Client: My target is the glutamate synthase alpha subunit C-terminal domain-containing protein from a Candidatus Bathyarchaeota archaeon. The site mixes lysines and aromatic rings on helices with acidic and nonpolar residues on loops and strands. How can an antibody Fv satisfy both charges while covering the greasy parts?

Target: MQKNAGNRLGASMTGGKIIVSGVVDELMPTFTVDAMKKKTKVDDTFKAEGPFYVFLGDLAENGNGKLFISKANNPQLTKYDKFL

Starting Fv: VH: QVQLTESGPGLVAPSQSLSITCTVSGFSLTSYMVHWVRQPPGKGLEWLVVILPKGKGIYNSALKSRLSISKDNSKSQVFLKMNSLQTDDTAMYYCARGEVMDYWGQGTTLTVSS VL: DIELTQSPATLSVTPGDSVSLSCRASQSVYKYLHWYQQKSHESPRLLIKYANKLESGIPSRFSGSGSGTDFTLSINSVETEDFGMYFCQQDLAKNDTFGGGTKLEIK

Predicted starting complex, target first:
């Protein structure tokens, strides 16, 4: 789980999960919005509180990894509400 | 190489319907969204609609009651239908690829006249 | 809808001049502001995406800046092939909108 993320978040990602509870500077165009989730599992004992935008990628790598990005800390991502 | 090509009837009478086709090559309609944008003669650009890779259309709310978008992924074709044409629908009609419109067709002219 | 106001409507310049074209949004569009060039009898061409990202194949004399509501397209040392129309576009809202355009013409 990351607090903030700069450029190239999830670059070359083929699977797995990255959770960003802080601010994201840039989202790569090779990620596509998949869902909105209230919580996500961090480990067996802890769930991170959302809501989160969930992005699928890296599509350039045919990946199915998921990025969970805090909605509250990234108001610019409301652009993706129309695609949900 | 990425190409988009619009085709349509050219001239249509008022109150009739428009059907225009965007034929694409060099990319898959299952991977990229496609927009329709029009430009009246001597005027600016007006966004009409986008069709998403999974087939959902998102319409300009001012025109939604008159517009319908669909596609045939296997034929690499996107179809725009516009009902109840009026003379102010006269314009160049473009299709364009991608979330940010990085490739555009050359456009097809529609004239609505009696 | 989000209105985009471009100014000036027309810029008359001599090749070699450097210019700035303005686009103002009626509300914040964050970085979701893109610039297009349209020459006479041609389709629009993407120049700048996400306010400041130069599209592949576009000459480096073009640059974009701004965020939120105030955006600028800059052309350093205008060349003769640069004359034409320039449009800004936002895709934050459900309805994509374009600015009214700025005509760059030879003085």
């Amino acid at each position: 789980m990351q607090k903030n993320a700069g450029n190239r978040l999830g670059a070359s990602m083929t699977g797995g999960k990255i959770i960003v509870s802080g601010v994201v500077d840039e989202l790569m165009p090779t990620f596509t919005v998949d869902a909105m989730k209230k919580k996500t599992k961090v480990d067996d004992t802890f769930k991170a509180e959302g809501p989160f935008y969930v992005f699928l990628g890296d599509l350039a790598e045919n990946g199915n990894g998921k990025l969970f990005i805090s909605k509250a800390n990234n108001p610019q991502l409301t652009k993706y509400d129309k695609f949900l | 190489q990425v190409q988009l090509t619009e085709s349509g009837p050219g001239l249509v009478a008022p109150s009739q319907s428009l059907s225009i086709t965007c034929t694409v090559s060099g990319f898959s309609l299952t991977s990229y969204m496609v927009h329709w944008v029009r430009q009246p003669p001597g005027k600016g650009l007006e966004w009409l609609v986008v069709i998403l890779p999974k087939g959902k259309g998102i319409y300009n709310s001012a025109l939604k009651s008159r517009l319908s978008i669909s596609k045939d992924n296997s034929k690499s074709q996107v179809f725009l239908k516009m009902n109840s044409l009026q003379t102010d629908d006269t314009a160049m009609y473009y299709c364009a690829r991608g979330e940010v419109m990085d490739y555009w067709g050359q456009g097809t002219t529609l004239t609505v006249s009696s | 809808d989000i209105e985009l106001t471009q100014s000036p409507a027309t810029l008359s310049v001599t090749p070699g001049d450097s210019v700035s074209l303005s686009c103002r949004a009626s509300q914040s569009v964050y970085k979701y502001l893109h610039w297009y060039q349209q020459k006479s009898h041609e389709s629009p061409r993407l120049l700048i995406k996400y306010a400041n990202k130069l599209e592949s194949g576009i000459p480096s004399r073009f640059s974009g800046s701004g965020s939120g509501t105030d955006f600028t397209l800059s052309i350093n040392s205008v060349e003769t092939e640069d004359f034409g129309m320039y449009f800004c576009q936002q895709d934050l809202a459900k309805n994509d909108t374009f600015g009214g355009g700025t005509k760059l013409e030879i003085k």

Consultant: We can judge that mutant by mutant. Every structure and binding outcome here is computed, not measured. Numbering is sequential along each chain; binder residues are marked VH or VL, and the rest are the target's.

Client: What about VH I58T + VL Y30L+L92I? VH I58 lies against target K82 and F83, VL Y30 against Q76, and VL L92 against K79.

Consultant: The combination is predicted to be tolerated, without gain, so the starting Fv remains the current lead. VH T58 keeps only F83, VL L30 grazes P75 and Q76, and VL I92 still meets K79. VH K56 loses its hydrogen bond to the K82 backbone. These contacts seem to allow some variation.

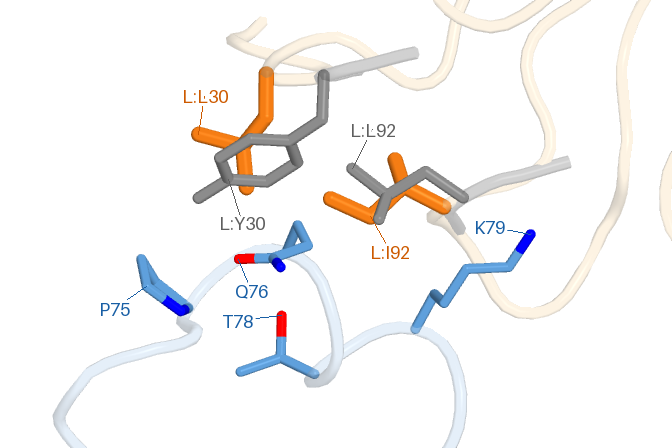
VL L92I+Y30L near target P75, Q76, T78 and K79, with old side chains gray, new ones orange and target residues blue. Only one of the repeated predictions is pictured each time, with dashes for its possible hydrogen bonds; the text goes by what most predictions agree on, which may be fewer bonds.

Client: And VL K31N? That lysine has no stable contact with the target.

Consultant: Expected affinity is essentially unchanged, and the mutation is not kept. The asparagine finds no lasting partner either, which probably explains why.

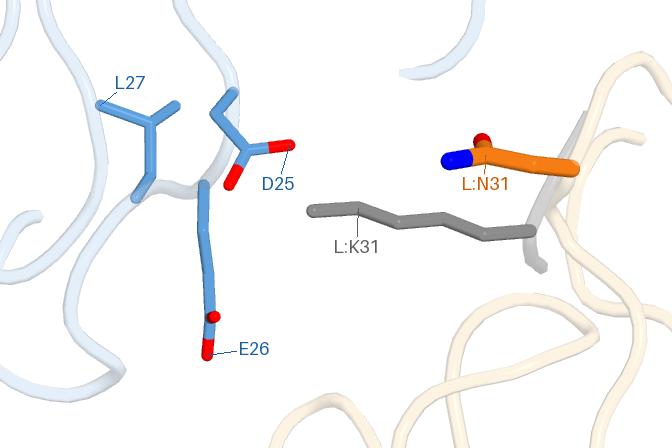
VL K31N with target D25, E26 and L27.

Client: What does VH I58W do, where the isoleucine touches K82 and F83?

Consultant: It underperforms the current lead in silico. The mutant cannot be placed reliably, so contacts offer no explanation. The bulky indole may be hard to accommodate in this version of the interface.

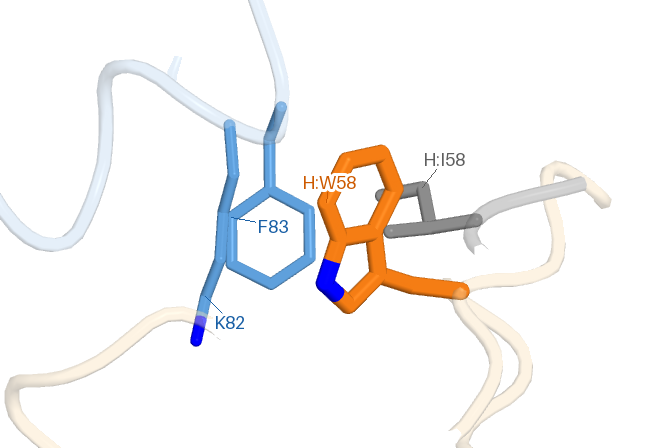
VH I58W with target K82 and F83.

Client: Take VH E99K + VL Y32F+D91Y. Both acids form salt bridges with K79. VH E99 also touches Y80, and VL D91 has a backbone hydrogen bond to K82. VL Y32 rests on Q76 and K79 and hydrogen-bonds to the Q76 backbone.

Consultant: This is predicted to be severely damaging. No dependable binding geometry emerges. Removing both carboxylates and putting a positive charge near K79 is the likely cause, though this mutant cannot separate the three mutations.

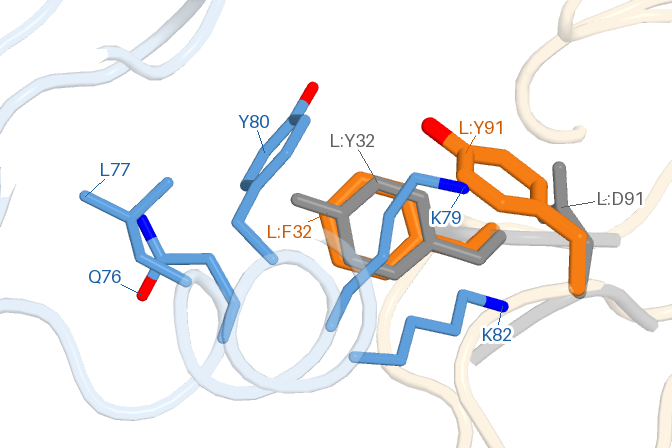
VL Y32F+D91Y laid onto the earlier design's pose, with target Q76, L77, K79, Y80 and K82.

Client: How about VL D91E, lengthening the aspartate that pairs with K79?

Consultant: It is expected to reduce affinity. The glutamate keeps the K79 salt bridge and the backbone hydrogen bond to K82, but VL D96 loses its salt bridge with K82. The extra methylene may shift the loop, suggesting that length matters as well as charge.

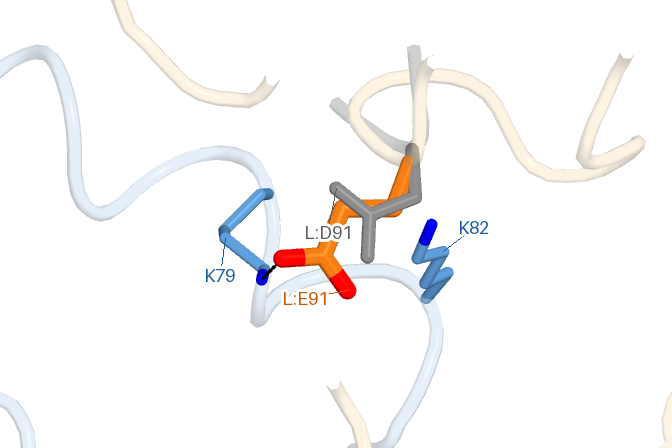
VL D91E with target K79 and K82.

Client: Consider VH I58M+E99T + VL K53F. The isoleucine covers K82 and F83, the glutamate engages K79 and Y80, and the lysine forms a salt bridge with E26.

Consultant: In silico, it underperforms by a wide margin. Its placement is too uncertain to describe new contacts. Giving up ion pairs with both K79 and E26 is a plausible cause, but no single mutation can be blamed.

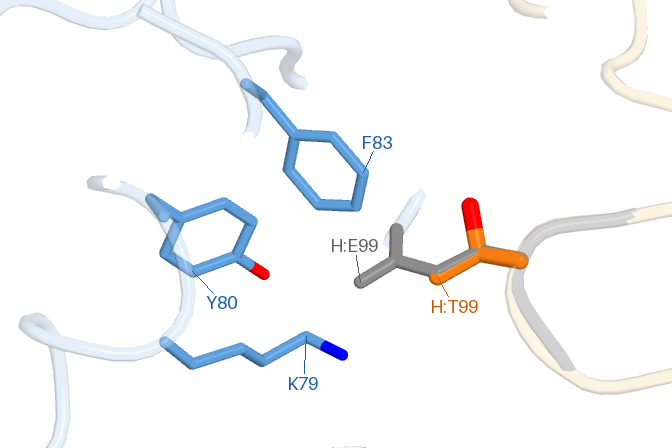
VH E99T laid onto the earlier design's pose, with target K79, Y80 and F83.

Client: And VH E99N alone, replacing that partner of K79 and Y80?

Consultant: That is expected to reduce affinity sharply. The complex has no trustworthy arrangement. Asparagine can hydrogen-bond but is shorter and neutral, so I infer that this position needs glutamate's charge, its reach, or both.

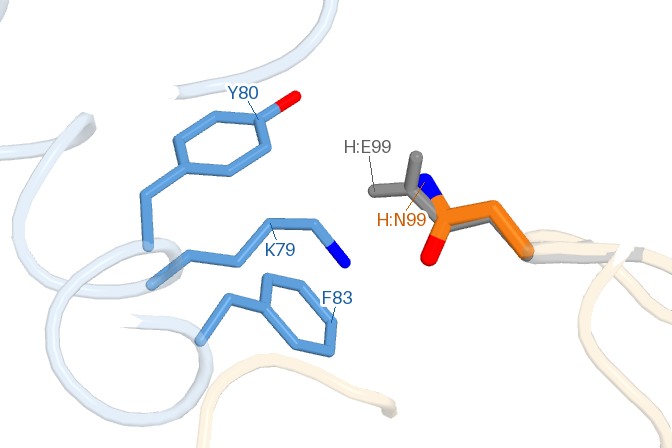
VH E99N superimposed on the earlier design's pose, with target K79, Y80 and F83.

Client: VL K94 only brushes target K82. What happens with VL K94D?

Consultant: The charge reversal is predicted to be damaging. An acid near a lysine looks attractive, but the mutant's binding mode is unresolved, and the faint original contact doesn't explain the loss.

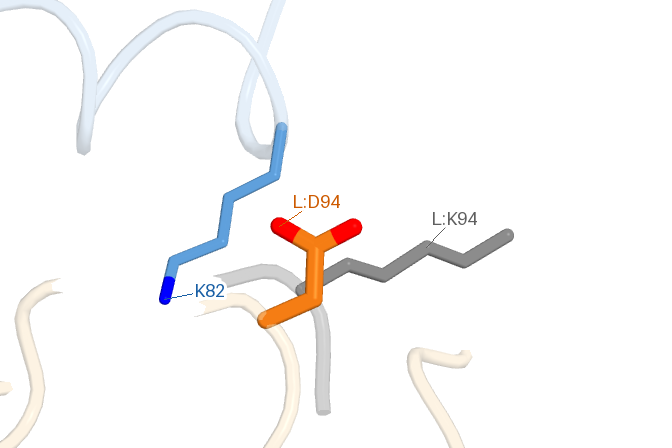
VL K94D with target K82.

Client: What of VL D91Y by itself, at the aspartate that contacts K79 and K82?

Consultant: It greatly underperforms in silico, leaving the starting Fv as the current lead. No reliable contacts can be assigned. Tyrosine is bulky and cannot form the salt bridge; taken with the glutamate result, this suggests a preference for a short acid.

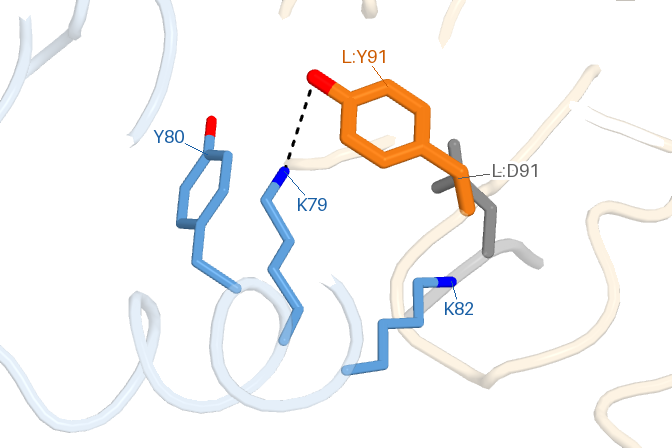
VL D91Y with target K79, Y80 and K82.

Client: How does VH I58E fare, putting an acid where isoleucine meets K82 and F83?

Consultant: Reduced affinity is expected. The glutamate touches F83 but makes no salt bridge with K82, and VH M33 loses contact with F83. Placing an unpaired charge against a phenyl ring probably carries a desolvation cost.

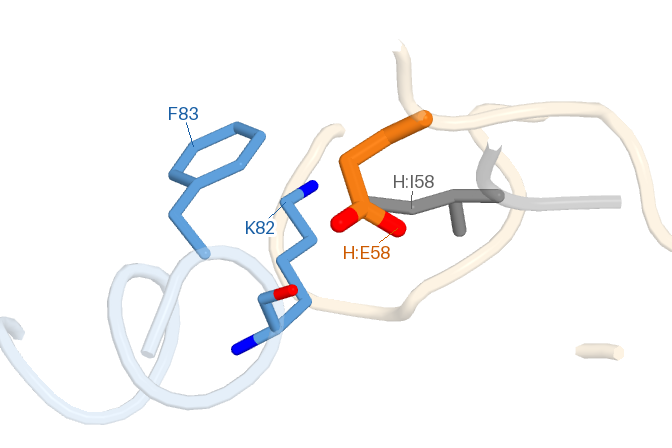
VH I58E with target K82 and F83.

Client: What about VL Y32Q+K94T+D96L? The tyrosine lies on Q76 and K79 and bonds to the Q76 backbone, the lysine skims K82, and the aspartate forms a salt bridge with K82.

Consultant: Together they are predicted to be advantageous, and this mutant becomes the current lead. VL Q32 still meets Q76 and K79, without the hydrogen bond. VL T94 settles against K82, while VL L96 has no steady partner. The VL K53 salt bridge with E26 goes, as do the VL D91 backbone bond to K82 and the VL L92 contact with K79.

In exchange, VH S31 touches L59 and hydrogen-bonds to its backbone, and VH Y32 meets P29. The Fv may sit differently, bringing VH onto the target's loops, but the credit belongs to the set.

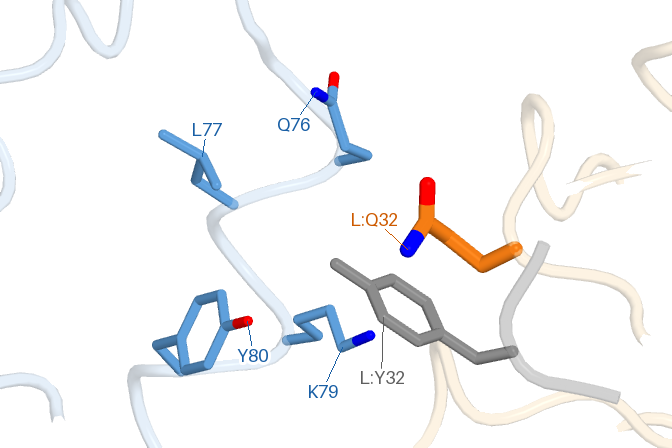
VL Y32Q with target Q76, L77, K79 and Y80.

Client: In that design, VL Y50 rests against E26. What does VL Y50K do?

Consultant: It underperforms the current lead in silico, so the tyrosine stays. The lysine only grazes E26 and L27, while VL K49 loses contact with E26 and VL K53 with D25. Another lysine may crowd an already positive patch while removing a useful ring surface.

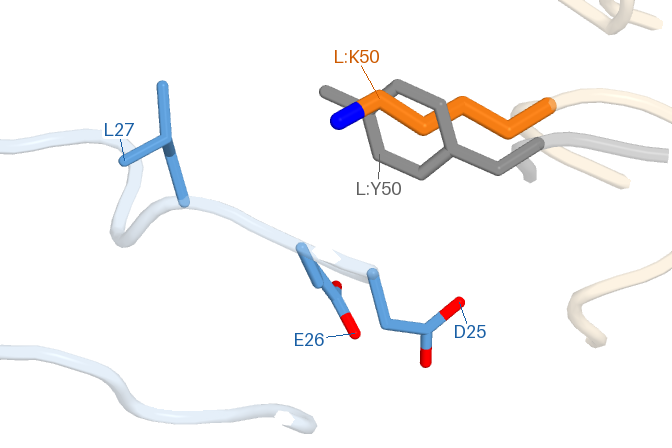
VL Y50K with target D25, E26 and L27.

Client: And VH I58W on this background, where the isoleucine still touches K82 and F83?

Consultant: Here it is expected to enhance affinity, and it joins the current lead. The tryptophan covers both residues, VH V50 gains contact with F83, and the VH K56 hydrogen bond moves from the backbone of L84 to that of F83. VH M33 lets go of F83, and VL K49 of E26.

An indole offers a broad surface to a phenyl ring and a lysine's hydrocarbon stem. Since the same mutation underperforms in the starting Fv, the VL mutations may have created a fit that accepts it.

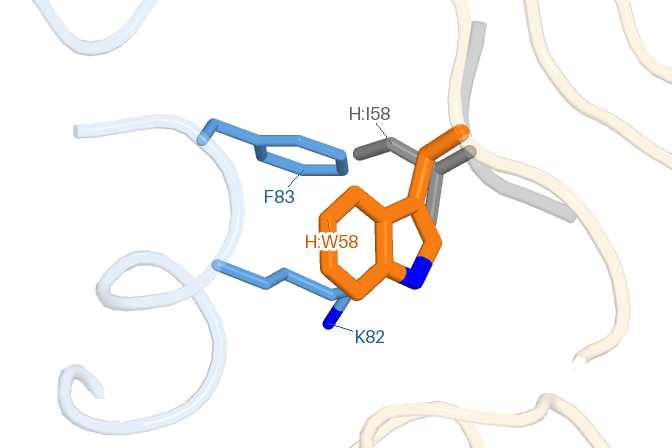
VH I58W with target K82 and F83.

Client: VH K54 forms a salt bridge with D34. How does VH K54R compare?

Consultant: It outperforms the current lead in silico and is carried forward. Arginine keeps the D34 salt bridge, hydrogen-bonds to the V33 backbone and lies against L56. VH P53 gains T32, and VH K56 trades its hydrogen bond with F83 for packing. The longer side chain and its guanidinium group probably let one residue serve several partners on the strands.

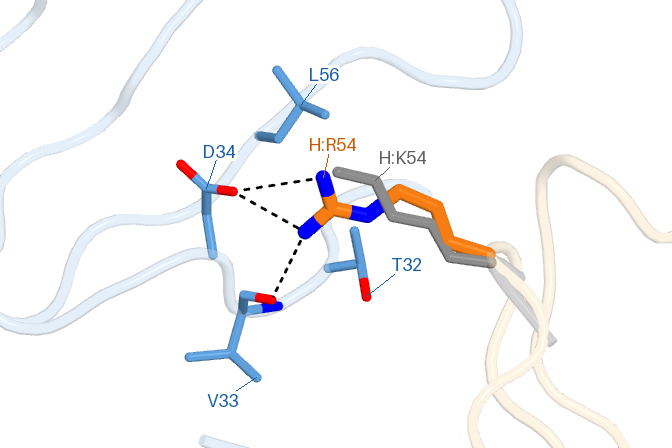
VH K54R with target T32, V33, D34 and L56.

Client: What about VH S31N+R54K + VL K53R? The serine touches L59 and bonds to its backbone, the arginine engages V33, D34 and L56, and the lysine pairs with D25 and touches E26.

Consultant: The set is predicted to be highly damaging and is dropped. VH N31 touches L59 and A60 without the hydrogen bond, and VH K54 scarcely reaches T32 and L56. VH V50 and VH K56 lose F83, and VH P53 loses T32. VL R53 forms salt bridges with D25 and E26 and touches N7, but this apparently cannot offset the VH losses.

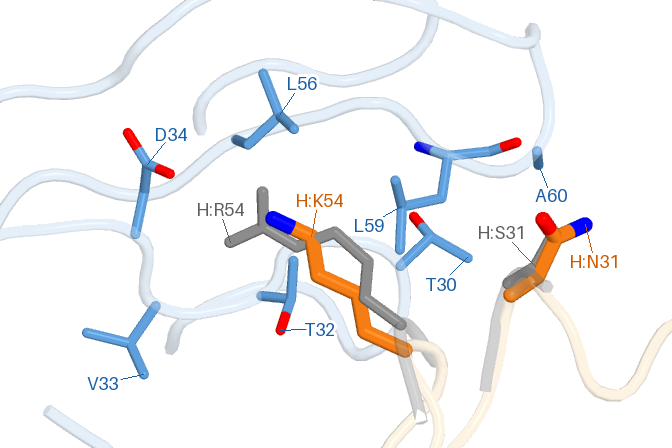
VH S31N+R54K with target T30, T32, V33, D34, L56, L59 and A60.

Client: Which design comes out best overall?

Consultant: The one carrying VH K54R+I58W + VL Y32Q+K94T+D96L. It far outperforms the starting Fv in silico, although confidence in its modelled interface is only moderate.

Final Fv: VH: QVQLTESGPGLVAPSQSLSITCTVSGFSLTSYMVHWVRQPPGKGLEWLVVILPRGKGWYNSALKSRLSISKDNSKSQVFLKMNSLQTDDTAMYYCARGEVMDYWGQGTTLTVSS VL: DIELTQSPATLSVTPGDSVSLSCRASQSVYKQLHWYQQKSHESPRLLIKYANKLESGIPSRFSGSGSGTDFTLSINSVETEDFGMYFCQQDLATNLTFGGGTKLEIK

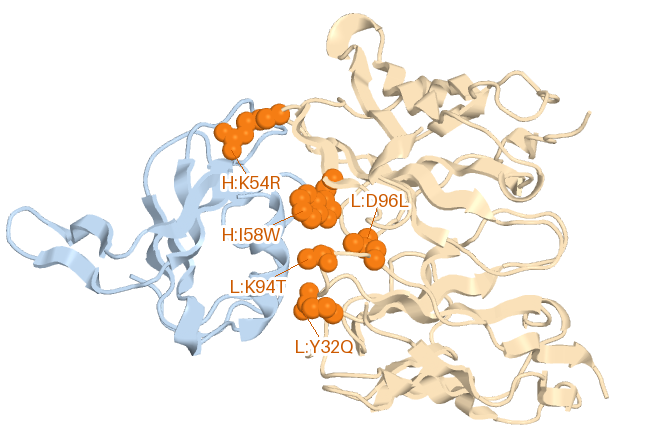
The whole final complex, with the target pale blue, the binder pale orange and side chains that differ from the start as orange spheres.

Client: So what does this target want from a binder?

Consultant: The predictions favor two acids around target K79: glutamate at VH 99 and the shorter aspartate at VL 91. They favor nonpolar cover for F83 from VH V50, VH L52 and VH W58, though the tryptophan helps only once the three VL mutations are present. Arginine at VH 54 suits D34 and the neighboring backbone. In the final model, VH S31 and VH Y32 hold the loops at L59 and P29, while VL K49, VL Y50 and VL K53 meet the acidic patch at D25 and E26.

They argue against removing either acid at K79, lengthening VL D91, or putting an acid at VH 58 beside F83. Also avoid adding a charge merely because its opposite is nearby: VL K94D and VL Y50K are both expected to reduce affinity.